# Mutating a minibinder against a cell wall hydrolase SleB domain

A tryptophan on one of the target's helices stood out at the binding site, with aliphatic side chains, arginines and lysines around it. The target was a cell wall hydrolase SleB domain-containing protein, and the binder was a helical miniprotein of 76 residues. All structures and binding outcomes described here were computed, and none was measured.

Target sequence: MLIQGAILCLAMNIYHEARGEPVKGQIAVGTVTMNRANWDVKEICPVVYAPKQFSWTSLHKHPHRHPPQHDKSWQRAQRLAQWIVEGKLADVTKGATFFHAHSARPAWRHAFQRTVVIGNHVFYASR

Starting binder sequence: DIIEELIEFLRDSDEEDAVEILEMFLEYLKGDPDLREEFEEALEKEGIKFSFEDFSKDPDEMRKRLRKIIKKLKKQ

That tryptophan, Trp83, initially touched Ile2 and Phe9 from the binder's first helix and Ile21 and Phe25 from its second. The second helix also ran past the target's Val23, Lys24 and Ile27 and a loop bearing Lys88, Leu89 and Val92. Each round made one mutation in the template, meaning the best binder up to that point.

## The contacts at target Arg79 and Val23

In round 1, E5N was predicted to weaken binding, and the starting design remained the template. Glu5, in the binder's first helix, had packed against the target's Arg79, and Asn5 did the same, while binder Ile2 lost contact with Trp83. Removing a negative charge beside an arginine probably made the pairing less favorable.

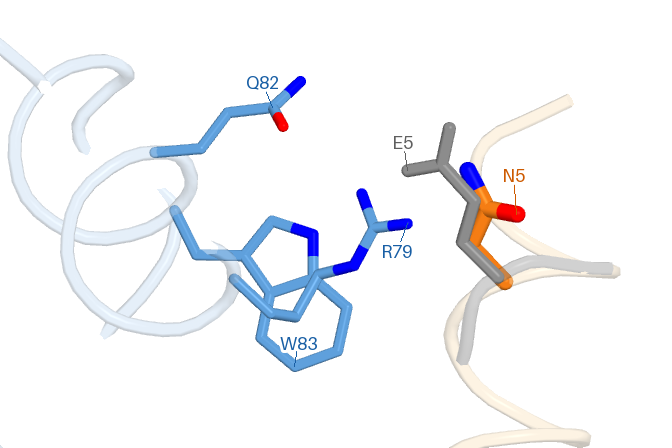
E5N is shown with target Arg79, Gln82 and Trp83, with the old side chain in gray, the new one in orange and target residues in blue. Dashes in these pictures mark polar contacts in a single prediction; the description keeps to bonds found in a majority of the models.

Round 2 introduced D17M, which scored far below the template and was discarded. Asp17, in the binder's second helix, had packed on the target's Val23 and hydrogen-bonded to its backbone. With methionine, the binder could not be placed reliably on the target. A carboxylate is a good acceptor for a backbone amide, and methionine's longer, nonpolar side chain is a poor substitute.

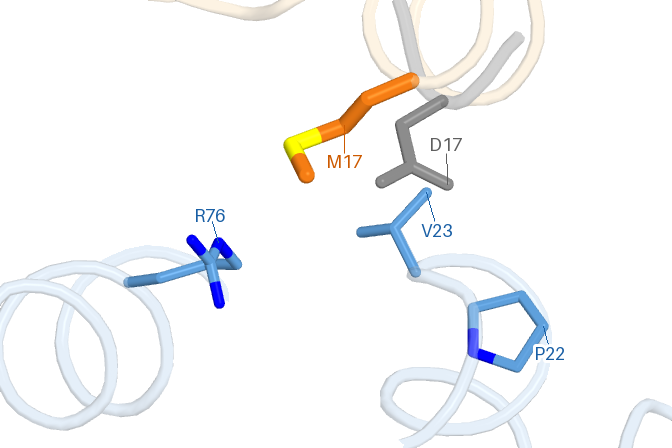
D17M is shown beside target Pro22, Val23 and Arg76.

D17W, in round 3, was predicted to bind far more weakly and was not kept. The prediction again settled on no dependable binding arrangement. Tryptophan cannot accept the hydrogen bond that aspartate took from the Val23 backbone, and its bulk may have added to the problem.

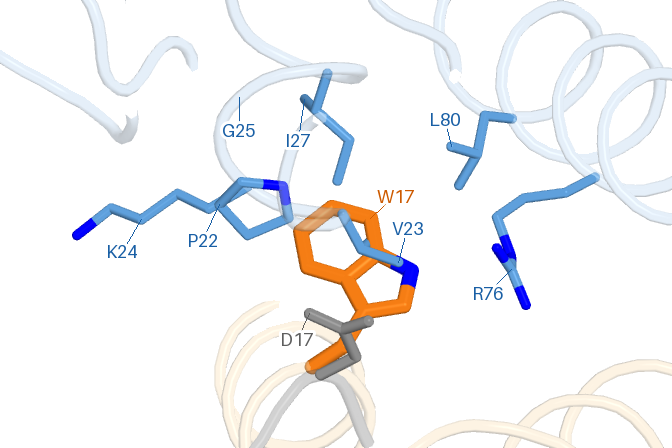
D17W is overlaid on the template's pose, with target Pro22, Val23, Lys24, Gly25, Ile27, Arg76 and Leu80.

## Along the binder's second helix

In round 4, E27P came out ahead in the prediction and became the template. Neither glutamate nor proline at this second-helix position made a lasting contact with the target. Nearby, however, the backbone of binder Met24 gained a hydrogen bond to the backbone of target Ala90. Proline restricts the chain and tends to disrupt helical hydrogen bonding, so it may have freed that stretch of backbone to pair with the target loop.

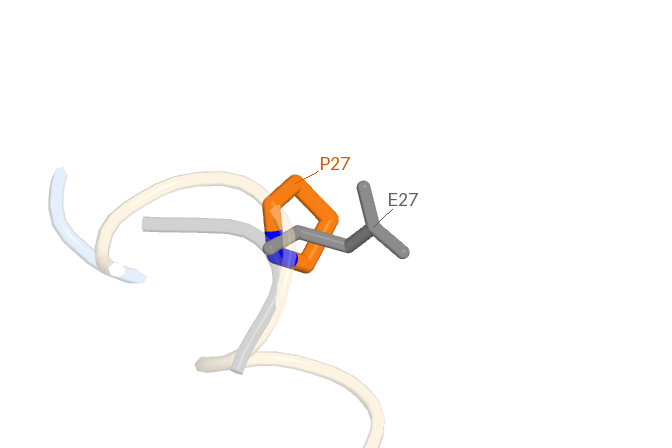
E27P is shown in close-up, with no target residue near enough to be drawn.

Round 5 repeated D17W on the Pro27 template, and it scored far lower. The Asp17 hydrogen bond and packing at target Val23 again gave way to an uncertain placement of the binder. Pro27 evidently did not compensate, and Asp17 stayed.

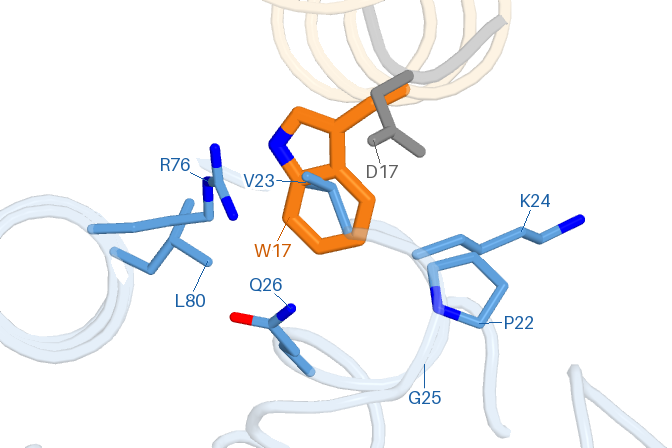
D17W is superposed on the template's pose, near target Pro22, Val23, Lys24, Gly25, Gln26, Arg76 and Leu80.

M24I, in round 6, was predicted to strengthen binding and was carried forward. Binder Met24 had packed on the target's Lys24, Ile27 and Val92. Isoleucine kept those partners and added packing on Leu89 and Ala90, although the backbone hydrogen bond to Ala90 was not seen in this model. Its compact, branched side chain probably suited this largely aliphatic patch better than flexible methionine did.

Other binder contacts shifted as well. Phe9 reached target Val23, Ser13 hydrogen-bonded to target Arg76, and Asp17 formed a salt bridge with the same arginine, while Glu20 lost its salt bridge with target Lys24.

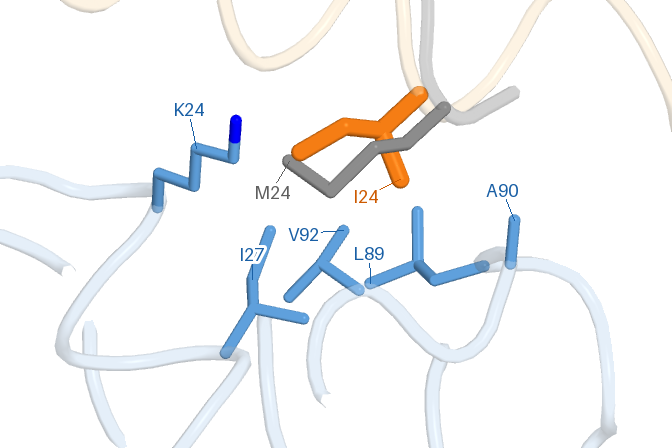
M24I is shown among target Lys24, Ile27, Leu89, Ala90 and Val92.

With E20D in round 7, the binder was predicted to bind more tightly, and this variant became the template. Glu20 had packed on target Lys24 and hydrogen-bonded to its backbone, whereas Asp20 kept only the packing. Binder Ile21 gained contact with Val23, but the Phe9 contact with Val23 and the Ser13 and Asp17 bonds to Arg76 disappeared. The shorter acid may have let the helix settle better against Val23, though the contacts did not clearly explain the gain.

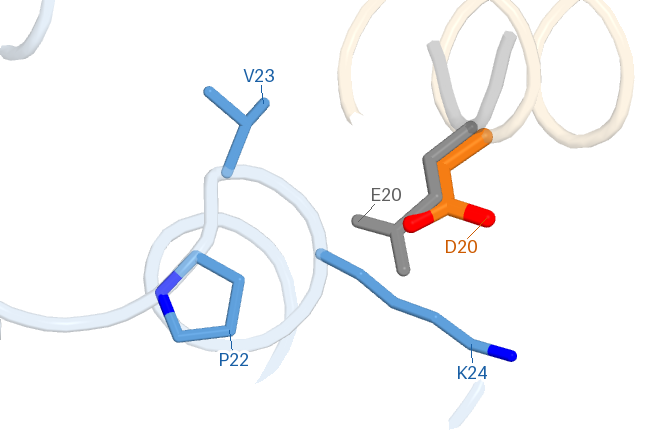
E20D is shown next to target Pro22, Val23 and Lys24.

## The first helix and the binder's scaffold

In round 8, D54E left predicted binding essentially unchanged, and the template was retained. Position 54 lay in a binder loop, where neither acid had a consistent partner on the target.

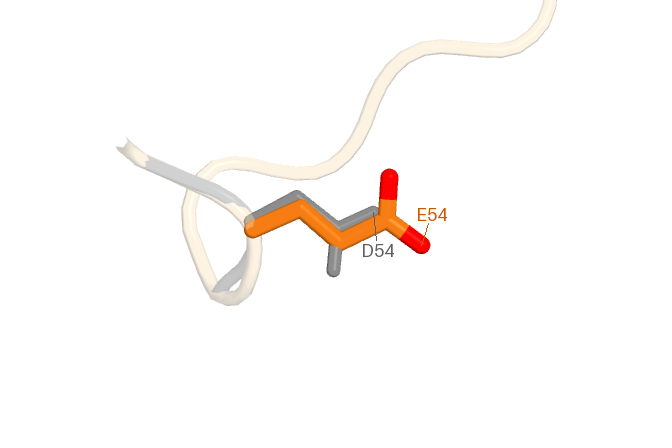
D54E is shown with no target residue within drawing range.

Round 9 tested I2S, which scored level with the template and was not adopted. Ile2, at the start of the binder's first helix, had packed on target Trp83 and Lys88. Serine gave up that packing and hydrogen-bonded to Lys88 instead. The polar contact may have offset the nonpolar ones, or this end of the helix may have contributed little either way.

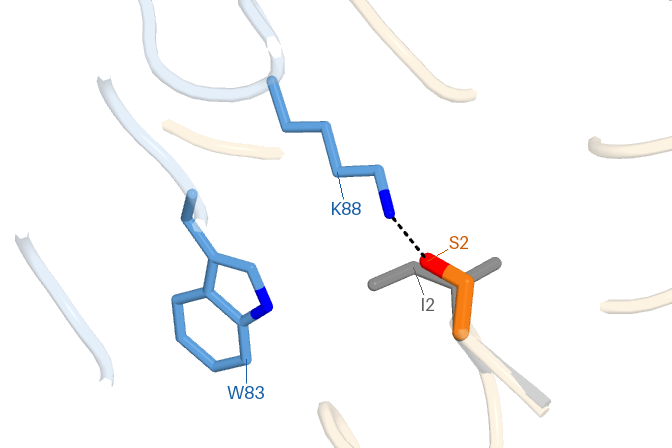
I2S is shown beside target Trp83 and Lys88.

M62K, in round 10, came out neither ahead nor behind in the prediction, so Met62 stayed. The mutation put a positive charge in the binder's fourth helix, at a position where neither side chain engaged the target.

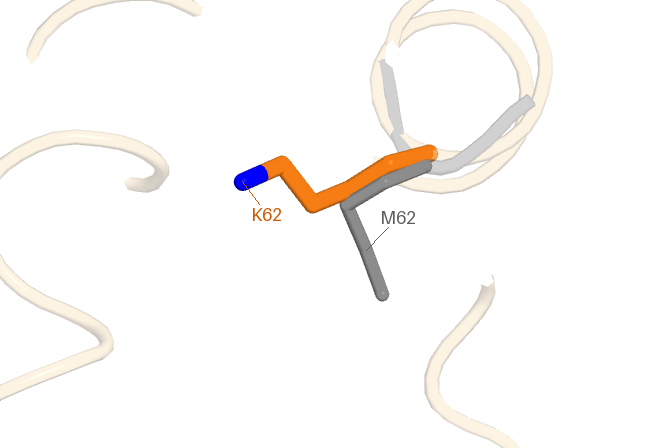
M62K is shown in close-up, too far from the target for any of its residues to be drawn.

For R11K in round 11, predicted binding was about the same, and the template stood. Although position 11 belonged to the binder's first helix, neither arginine nor lysine held a contact with the target, and the charge was conserved.

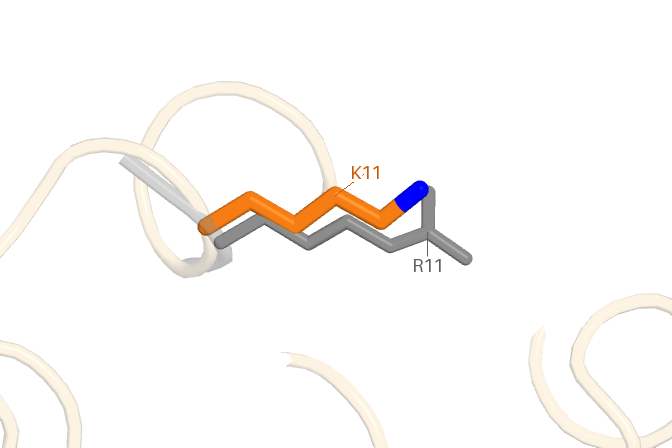
R11K is shown without target residues, as none lay close enough.

In round 12, E5D scored on a par with the template and was set aside. In this template, binder Glu5 formed a salt bridge with target Arg79, and Asp5 preserved it while also packing on the arginine. Binder Ile2 lost contact with Trp83, just as it had with E5N, so that loss alone was unlikely to explain the round 1 result. Although they were made on different templates, the two mutations suggested that charge mattered more than length at position 5.

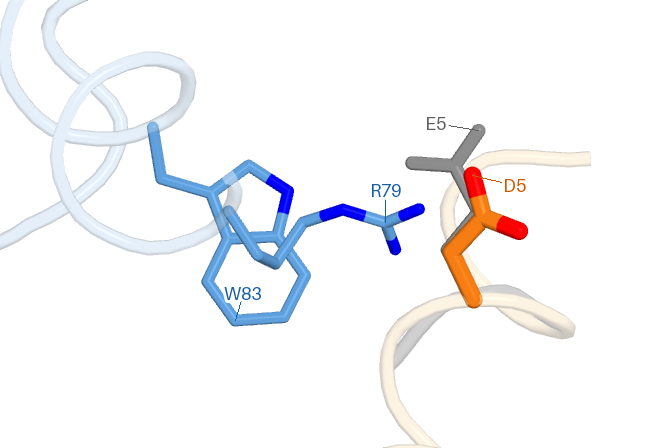
E5D is shown with target Arg79 and Trp83.

Round 13 brought I69V, with no appreciable effect on predicted binding, and Ile69 was kept. The mutation trimmed a nonpolar side chain in the binder's fourth helix that had no regular contact with the target before or after.

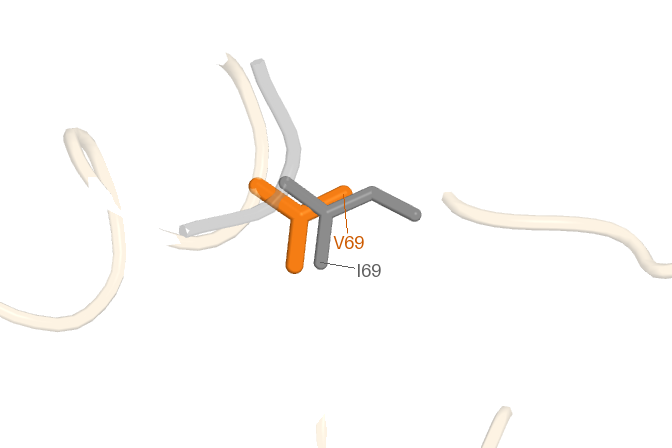
I69V is shown with no target residue close enough to appear.

## Around target Arg76 and Val23

S13A, in round 14, was predicted to bind about as tightly as the template and was not taken forward. Ser13, in the loop after the binder's first helix, had no stable target contact in this template, and alanine only grazed Arg76. Binder Phe9 gained packing on Val23, Ile21 gained packing on Trp83, and Asp17 regained its salt bridge with Arg76. These additions brought no evident benefit, consistent with round 7, where losing that salt bridge had not prevented a gain.

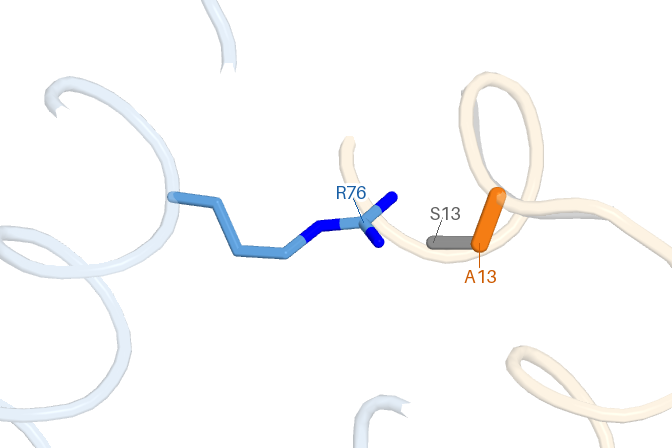
S13A is shown near target Arg76.

In round 15, D17Y came out far behind in the prediction and was rejected. Tyr17 packed on target Val23 and Arg76 but lacked the aspartate's hydrogen bond to the Val23 backbone. Binder Asp20 shifted from target Lys24 to Val23, and Phe9 lost contact with Arg76. The backbone hydrogen bond between binder Ile24 and target Ala90, present in this template, also broke. As with methionine and tryptophan, a larger, uncharged side chain appeared unable to anchor the helix, even though this one found surfaces to rest on.

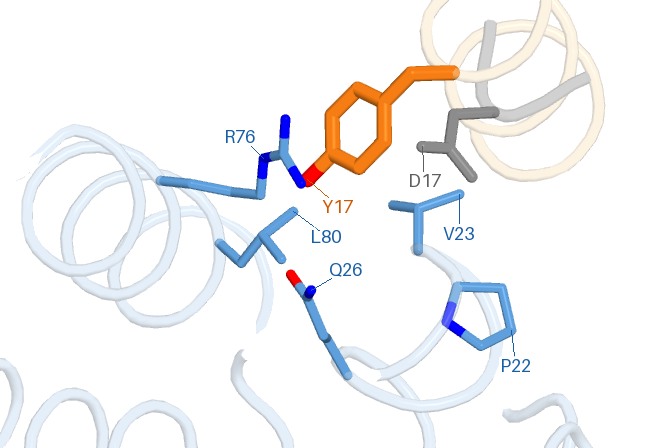
D17Y is shown with target Pro22, Val23, Gln26, Arg76 and Leu80.

Round 16 returned to D17W, which was again predicted to weaken binding sharply and was dropped. Without Asp17 and its hold on target Val23, the binder had no well-defined position. The dependence on this residue had thus persisted through the mutations at positions 20, 24 and 27.

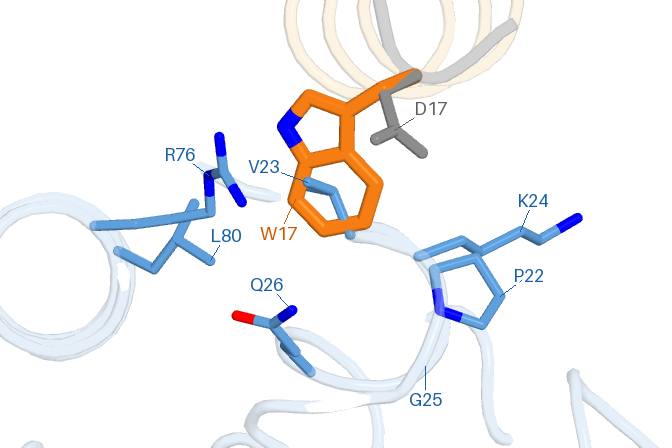
D17W is laid onto the template's pose, beside target Pro22, Val23, Lys24, Gly25, Gln26, Arg76 and Leu80.

## The binder's third helix and the contacts at target Trp83

In round 17, A42L scored about even with the template, which was kept. Neither alanine nor leucine at this position in the binder's third helix maintained contact with the target. Binder Ile24 lost its packing on target Ile27, apparently at little cost.

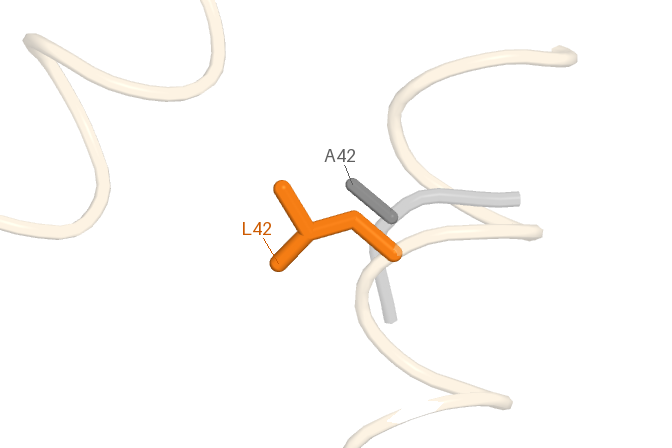
A42L is shown in close-up, with no target residue near enough to include.

L6I, in round 18, made little difference to predicted binding and was not retained. Both leucine and isoleucine, in the binder's first helix, only brushed target Trp83. Binder Glu5 gained a hydrogen bond to Trp83, Ile21 gained packing on it, and Phe9 reached Val23. As in round 14, extra contacts in the model did not translate into a better outcome.

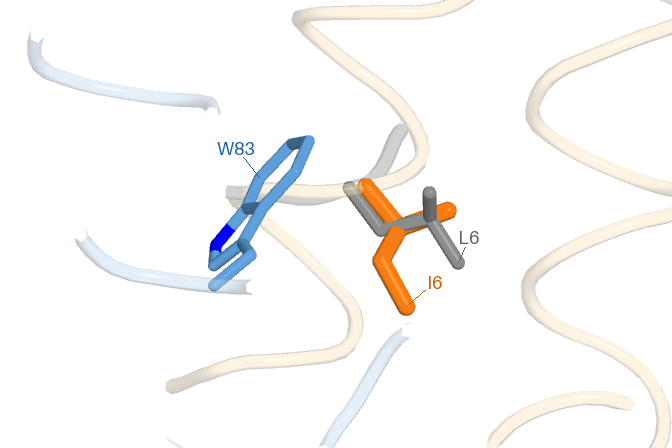
L6I is shown beside target Trp83.

## The assembled interface

The best design was the template from round 7, carrying E20D, M24I and E27P. It scored far above the starting binder, and its interface was predicted with confidence.

Final binder sequence: DIIEELIEFLRDSDEEDAVDILEIFLPYLKGDPDLREEFEEALEKEGIKFSFEDFSKDPDEMRKRLRKIIKKLKKQ

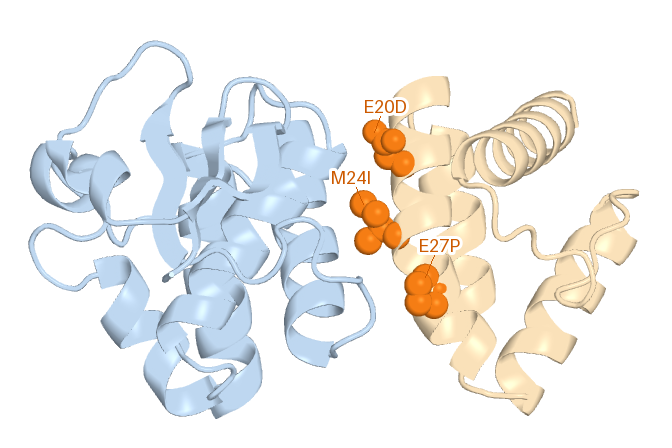
The whole final complex is shown with the target in pale blue, the binder in pale orange and the side chains that differ from the start as orange spheres.

The predictions favored a nonpolar center supported by acidic side chains. Binder Phe9 packed on target Arg76, Arg79, Leu80 and Trp83, and Phe25 on Trp83, Lys88 and Leu89. Binder Ile21 rested on target Val23 and Ile27, and Tyr28 on Lys88. These four residues were never mutated, so their importance was inferred from contacts alone. At binder position 24, branched isoleucine was preferred over methionine for the patch formed by target Lys24, Ile27, Leu89, Ala90 and Val92. Proline was favored at binder position 27, possibly because it helped the nearby backbone bond to Ala90.

Among the acids, the predictions favored aspartate at binder position 17 to hydrogen-bond with the Val23 backbone, aspartate over glutamate at position 20 beside target Lys24, and either acid at position 5 opposite Arg79. Position 2 accepted isoleucine or serine, and the mutations tried at positions 6, 11, 13, 42, 54, 62 and 69 made little difference. The predictions argued against removing the negative charge at position 5 and, most strongly, against replacing Asp17 with a large, uncharged side chain.